# A minibinder interface on nucleoside diphosphate kinase

The target is a eumetazoan nucleoside diphosphate kinase, an enzyme that transfers phosphate between nucleotides. Its site combines a hydrophobic patch with basic and polar residues from surrounding helices and loops.

Target sequence: MSGERTFIAVKPDGVQRGLIGDIIKRFEQKGFKLVAMKFLQPTEELLKQHYMDLKDKPFFSGLIQYMKSGPVVAMAWEGLNVVKTGRIMLGETNPAASNPGTIRGDFCIEVGRNIIHGSDSVASAEKEIGLWFKPEEVVNYKSCAHSWIYE

Starting binder, with 94 residues and three helices: GKELARRLQAILIDAVVEQLMDFEFMMSEGGNEDPDIKKLIEELEKKLTDFMGEMKKFSDDSDEDEIRRTYRNVLREFQEDFEDIRDDIRRKNR

A model of the two together, with the target as the first chain:
């Protein structure tokens, strides 16, 4: 369904490298619709909820420490199969295994600096969007391009 | 020192956990819940915990070049494991 949404975050390294605009361009050129975006310094409380399924793992605090190490850009994108397609567009978590044409394949070298996060399922995307955005921060609008992207 | 070690630890933790999520996604897409692959994933989690222990051994006086070399050696091992497991998942999904 073209109303499917995914959560995409530019991680602290992606922000510091000045790649925000290039990443947004990739999603827009694909034909996905931006429905929410904010630039923020994540709080520890937000990140604990984001990673809550892993709270009992010994690496839990390290996950929080990286993502709060600098500002991020949180986004929600809408479109047909955007969760799966978004993950394909990101490339592999290890940039060395990522194909040319993917975000990580084109912009990243090392796995520790892979610049971007994307939801791994529709359920995860809905949870992540609801956590990072208030309902009023998600914009419901019609794109004039819709009928040129979809039949 | 210790701060560099903590920072590099956090970087690798984030990357490894994201890769574990990718593996779960790939297995779910193929309808394949192979217990051998899940065991390899559990071994990666243990390896990550062992790396955390290694990085905790560094003190404020520790040589930063040694800290970075430790990180890079472990990173290389993880990258090899990532590729091997990804290939196994793709083979099982066929």
């Amino acid at each position: 369904m073209s109303g499917e949404r995914t959560f995409i975050a530019v991680k602290p390294d992606g922000v510091q490298r000045g790649l925000i605009g290039d990443i947004i361009k990739r999603f827009e050129q694909k034909g996905f619709k931006l429905v929410a975006m904010k630039f923020l310094q994540p709080t520890e409380e937000l990140l604990k909820q984001h990673y809550m399924d892993l709270k009992d793992k010994p690496f839990f605090s390290g996950l929080i420490q990286y993502m709060k190490s600098g500002p991020v850009v949180a986004m929600a994108w809408e479109g047909l199969n955007v969760v799966k397609t978004g993950r394909i567009m990101l490339g592999e978590t290890n940039p060395a295994a990522s194909n040319p044409g993917t975000i990580r394949g084109d912009f990243c070298i090392e796995v520790g600096r892979n610049i971007i996060h994307g939801s791994d399922s529709v359920a995860s995307a809905e949870k992540e969007i609801g956590l990072w955005f208030k309902p009023e921060e998600v914009v419901n609008y019609k794109s004039c391009a819709h009928s040129w992207i979809y039949e | 020192g210790k701060e560099l070690a903590r920072r590099l630890q956090a970087i690798l933790i984030d990357a490894v956990v994201e890769q574990l999520m990718d593996f779960e996604f790939m297995m779910s897409e193929g309808g394949n819940e192979d217990p051998d692959i899940k065991k390899l994933i559990e071994e990666l989690e243990k390896k990550l915990t062992d790396f955390m222990g290694e990085m905790k051994k560094f003190s404020d006086d520790s040589d930063e070049d040694e800290i970075r070399r430790t990180y890079r050696n472990v990173l290389r091992e993880f990258q090899e494991d990532f590729e091997d497991i990804r290939d196994d998942i793709r083979r099982k999904n066929r």

All structures and binding outcomes described here are computed predictions, not measurements. Each step applies one or more swaps to the current lead, initially the starting binder.

## Helix 1 against the target's loops

If the binder is given I to Y at position 11, it is expected to bind no differently. The ring meets the same target residues as isoleucine, Y66, G112 and R113, and the swap is not kept.

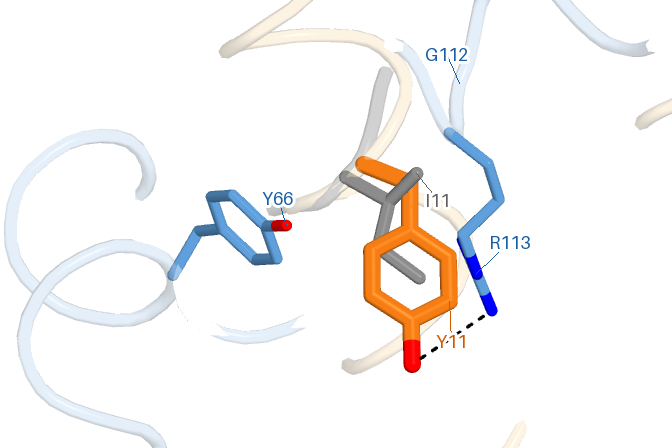
I to Y at position 11 beside target Y66, G112 and R113, with the old side chain gray, the new orange and the target blue. Each close-up shows one of several predicted models, with close polar atoms joined by dashes; the text goes by what most predictions agree on, which may be fewer bonds.

Q to A at position 19 is predicted to improve binding greatly, and becomes the current lead. Alanine still touches target T93 and adds a backbone hydrogen bond to it, while binder E18 gains hydrogen bonds to target T93 and H117. The smaller side chain may let the helix settle closer.

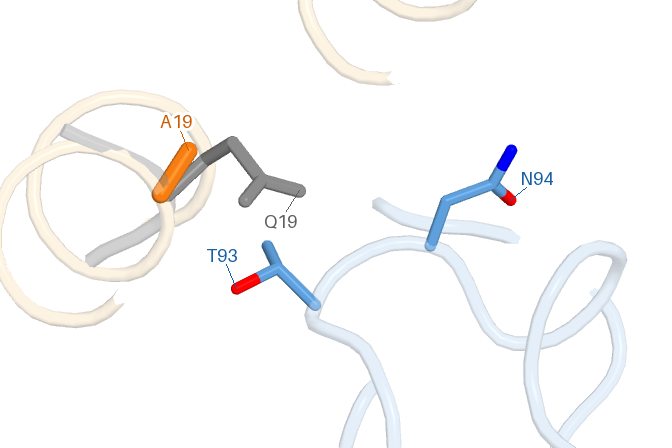
Q to A at position 19, with target T93 and N94.

## The borders of the hydrophobic patch

The variant with T to V at position 49 is predicted to preserve affinity, and is not kept. Both side chains rest on target P58, suggesting that the hydroxyl is dispensable.

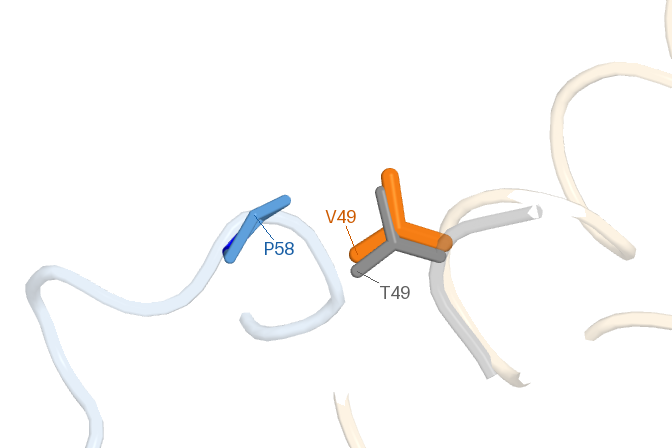
T to V at position 49, with target P58.

I to V at position 11 seems not to matter for predicted binding. Valine loses target R113 but retains Y66 and G112, and the current lead stands.

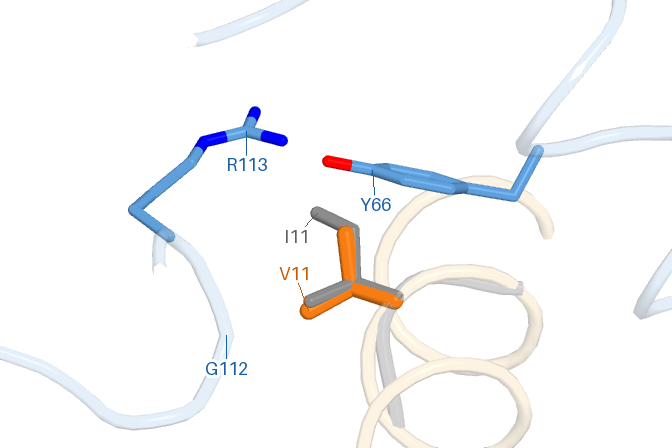
I to V at position 11, with target Y66, G112 and R113.

Given M to L at position 52, the binder is expected to bind about as well. Leucine keeps target F59 and gives up an apparently minor contact with P58. Methionine stays.

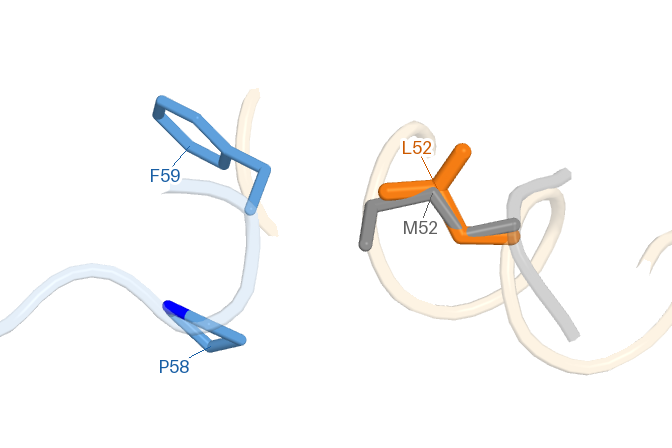
M to L at position 52, with target P58 and F59.

## The polar centre and its surroundings

Together, A to L at position 10, I to V at 11, D to N at 14 and R to K at 86 are predicted to improve binding, and all are carried forward. Binder N14 trades a salt bridge with target K11 for hydrogen bonds to K11, Y66, N114 and the G112 backbone. Binder L10 adds contacts with target G62 and Q65, while binder K86 preserves the salt bridge to target E92. The amide's ability to both donate and accept hydrogen bonds may help, but its share is not isolated.

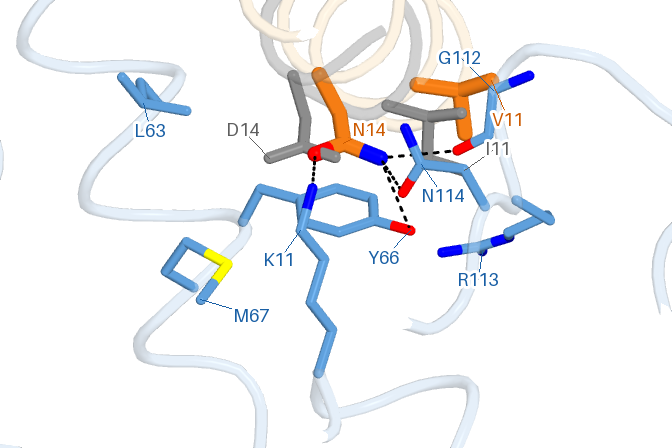
D to N at position 14 and I to V at 11, with target K11, Y66, G112 and N114.

The variant combining V to Y at position 17, A to S at 19, D to K at 22 and F to I at 25 is predicted to lower affinity sharply. It cannot be placed reliably and is dropped. Lysine may repel target R87, the aspartate's former partner, and tyrosine may crowd target L54, F59 and L63.

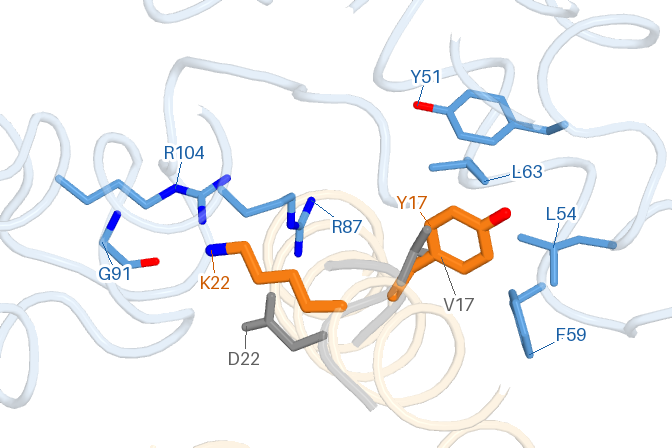
V to Y at position 17 and D to K at 22, laid onto the earlier pose, with target L54, F59, L63 and R87.

I to L at position 13, E to D at 18, F to H at 25 and E to D at 29 seem to hurt predicted binding badly, and are discarded. Leucine keeps the old contacts, but the shorter acids lose salt bridges to target R87 and K84, respectively. Histidine also gives up the phenylalanine's packing against both, so this end of the helix may loosen.

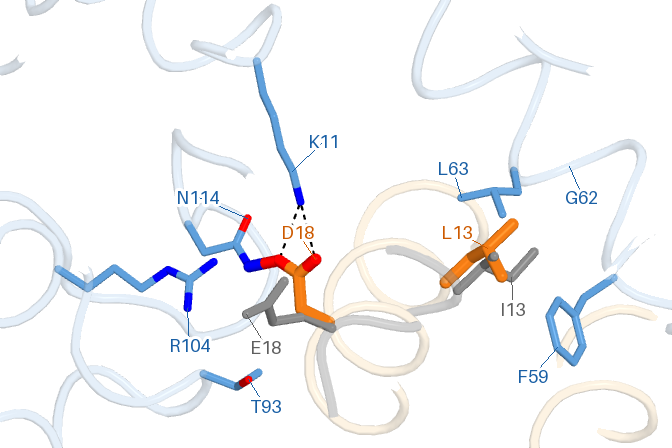
E to D at position 18 and I to L at 13, with target K11, F59, L63 and R104.

With M to S at position 21, F to L at 82 and D to R at 87, the binder is predicted to bind better, and this becomes the current lead. Serine replaces packing against target H117 and D120 with hydrogen bonds to target R87 and D120, plausibly a better match for charged neighbours. Binder L82 still touches target T93, and binder position 87 has no lasting target contact. No swap can be credited alone.

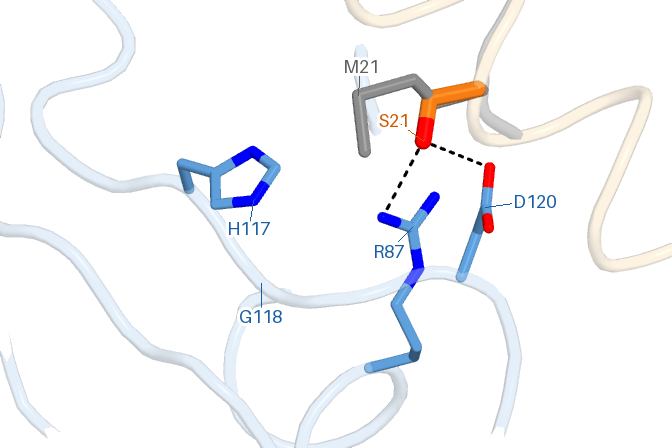
M to S at position 21, with target R87, H117 and D120.

P to K at position 35 makes no appreciable difference to modelled binding, and is not kept. Neither residue steadily contacts the target, although a salt bridge appears between binder R90 and target E92.

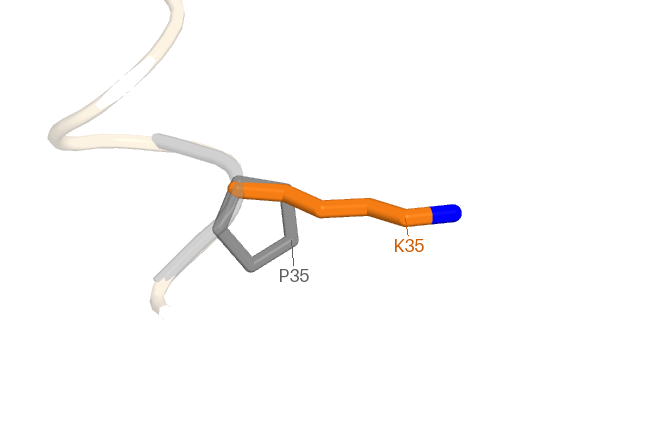
P to K at position 35, with no target residue near enough to draw.

The variant with N to Q at position 14, S to Q at 21 and K to L at 86 is expected to have much lower affinity, and is dropped. Position 14 loses hydrogen bonds to target Y66 and N114, position 21 loses those to target R87 and D120, and leucine cannot pair with the charge of target E92. The glutamines may be too long for these sites.

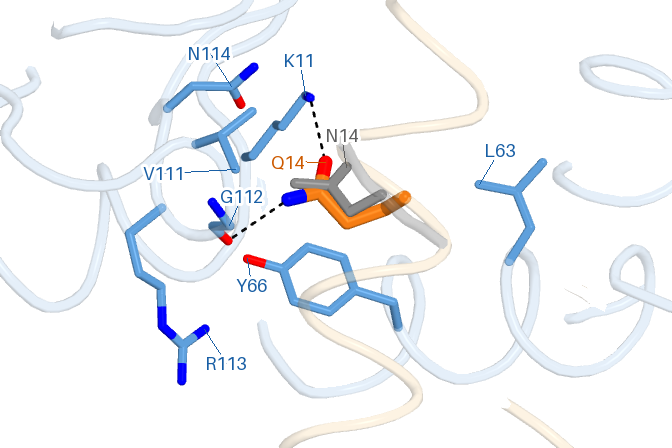
N to Q at position 14, with target K11, Y66, G112 and N114.

E to A at position 18, F to E at 25, E to W at 45 and R to A at 90 seem to hurt predicted binding severely, and are rejected. No dependable bound arrangement emerges. Removing the acids that pair with target R87, R104 and K57 is a plausible cause.

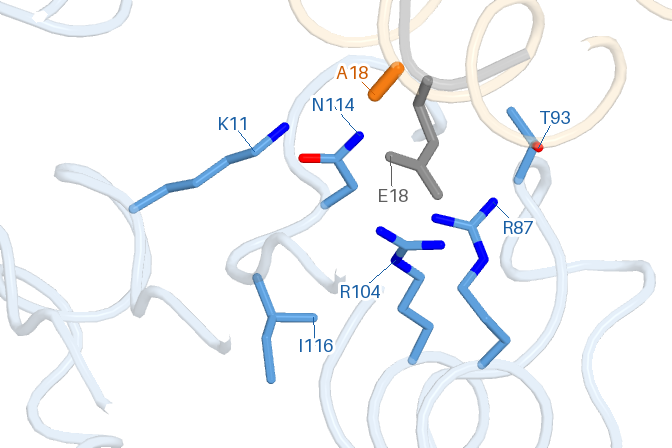
E to A at position 18, laid onto the earlier pose, with target R87, T93 and R104.

## Around target V111 and P58

If given A to G at position 15, M to L at 26 and T to V at 49, the binder is expected to bind much as before. Glycine only grazes target V111, where alanine packs, position 26 makes no stable contact, and valine retains target P58. The current lead stands.

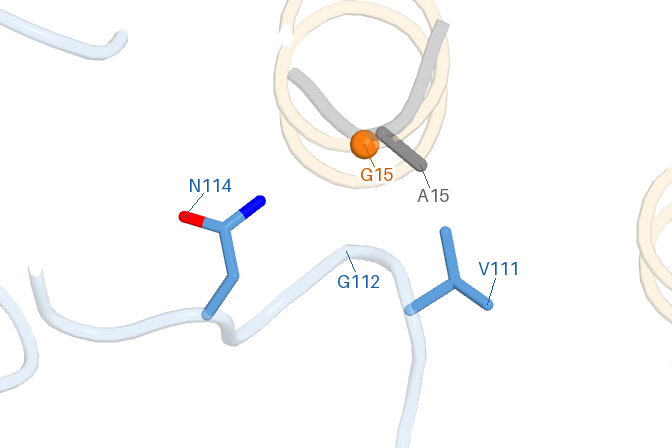
A to G at position 15, with target V111, G112 and N114.

T to V at position 49, L to D at 75 and E to L at 83 are predicted to impair binding greatly, and are discarded. Valine is tolerated in earlier steps, which points to the other swaps, although their faint target contacts do not explain the loss. Aspartate may be unfavorable beside nonpolar target V111, or may destabilize the binder's fold.

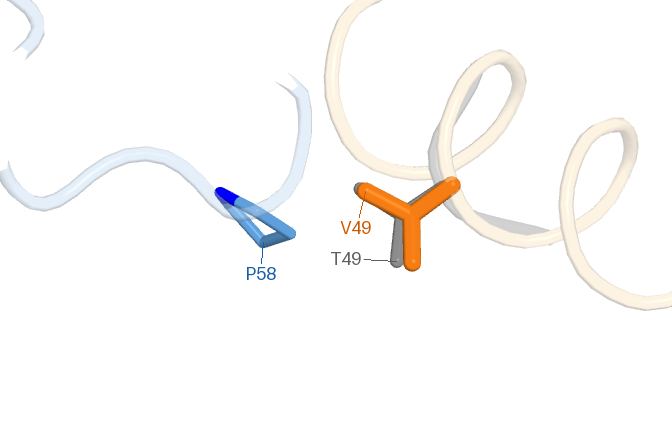
T to V at position 49, with target P58.

## Across the hydrophobic patch and basic cluster

The variant with I to F at position 13, D to M at 22, E to R at 45 and L to I at 82 has far lower predicted affinity. Its placement is uncertain, and it is dropped. The acidic partners of target R87 and K57 are gone, and phenylalanine may be too bulky against target F59, G62 and L63.

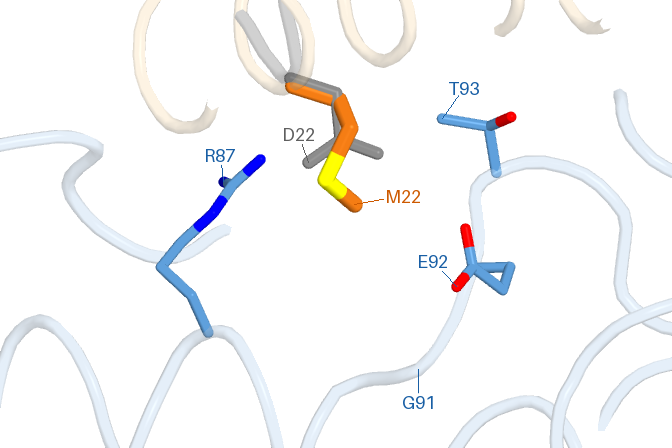
D to M at position 22, with target R87, E92 and T93.

E to N at position 18, S to N at 21 and L to S at 48 seem to weaken modelled binding greatly, and are not kept. Position 21 retains its hydrogen bonds. Likelier causes are position 18's lost salt bridges to target R87 and R104, and position 48's lost contact with target F59.

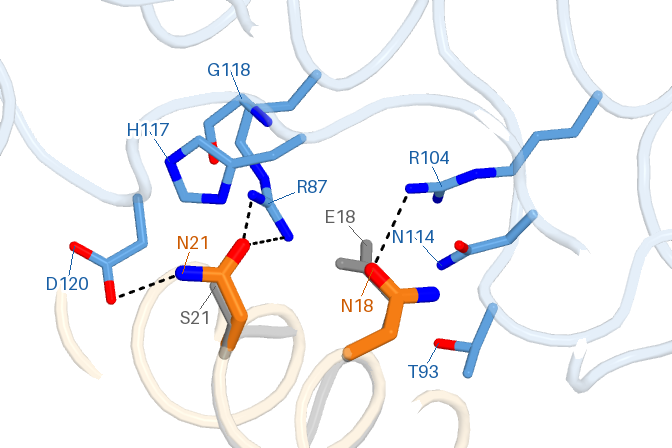
E to N at position 18 and S to N at 21, with target R87, R104 and D120.

Given R to E at position 6, I to P at 13, A to G at 15 and A to N at 19, the binder is expected to bind far worse, so the current lead stands. No reliable complex is predicted. Proline may disrupt helix 1, and asparagine restores bulk near target T93.

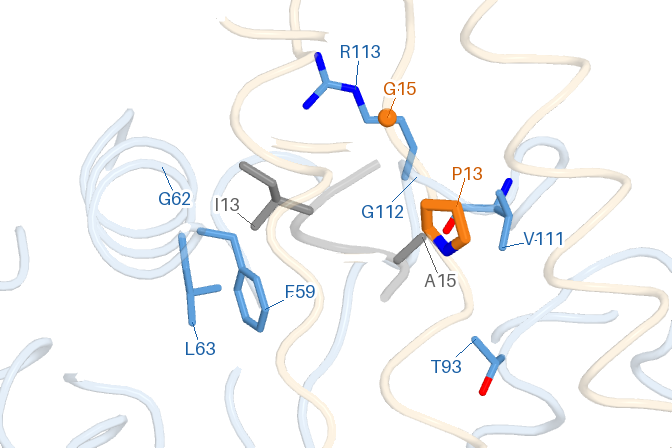
I to P at position 13 and A to G at 15, laid onto the earlier pose, with target F59, L63 and V111.

E to F at position 18, D to N at 22, F to Q at 25 and Q to M at 79 are predicted to impair binding severely, and are rejected. Phenylalanine lies against target R87 and R104 without balancing their charge, and asparagine reduces another salt bridge with target R87 to a hydrogen bond. Binder E29 also loses target K84, so weaker charge pairing may underlie the result.

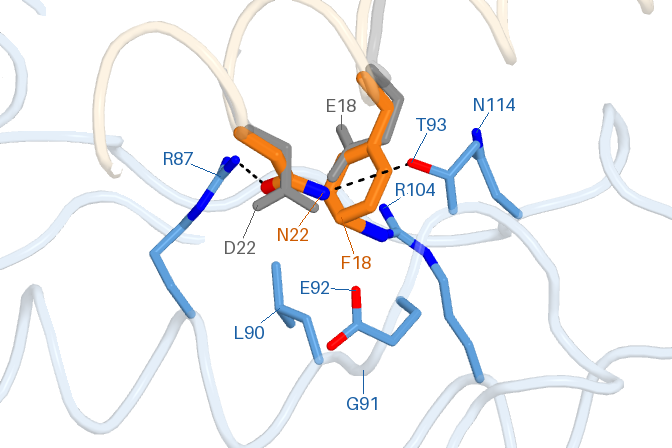
E to F at position 18 and D to N at 22, with target R87, E92 and R104.

## The whole interface

The best design carries alanine at position 19, the joint swaps at 10, 11, 14 and 86, and those at 21, 82 and 87. It is predicted to bind far better than the start, with a confidently modelled interface.

Final sequence: GKELARRLQLVLINAVVEALSDFEFMMSEGGNEDPDIKKLIEELEKKLTDFMGEMKKFSDDSDEDEIRRTYRNVLREFQEDLEDIKRDIRRKNR

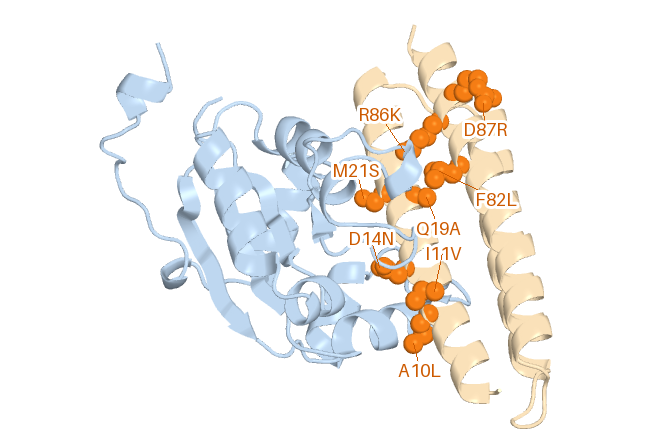
The final complex, with the target pale blue, the binder pale orange and side chains that differ from the start as orange spheres.

The predictions favor a small residue at binder position 19, beside target T93, the only gain traced to a single swap. Grouped swaps suggest short polar side chains at 14 and 21, glutamate at 18 for target R87 and R104, and acids at 22, 29 and 45 for target R87, K84 and K57, respectively. They also support aliphatic residues at 13, 17 and 48 around target F59, and phenylalanine at 25. Positions 11, 49 and 52 tolerate the hydrophobic alternatives tried.

The combinations to avoid, as modelled, are those that remove, shorten or reverse the acids, crowd or uncover the hydrophobic patch, lengthen both 14 and 21, put proline within helix 1, or pair aspartate at 75 with leucine at 83.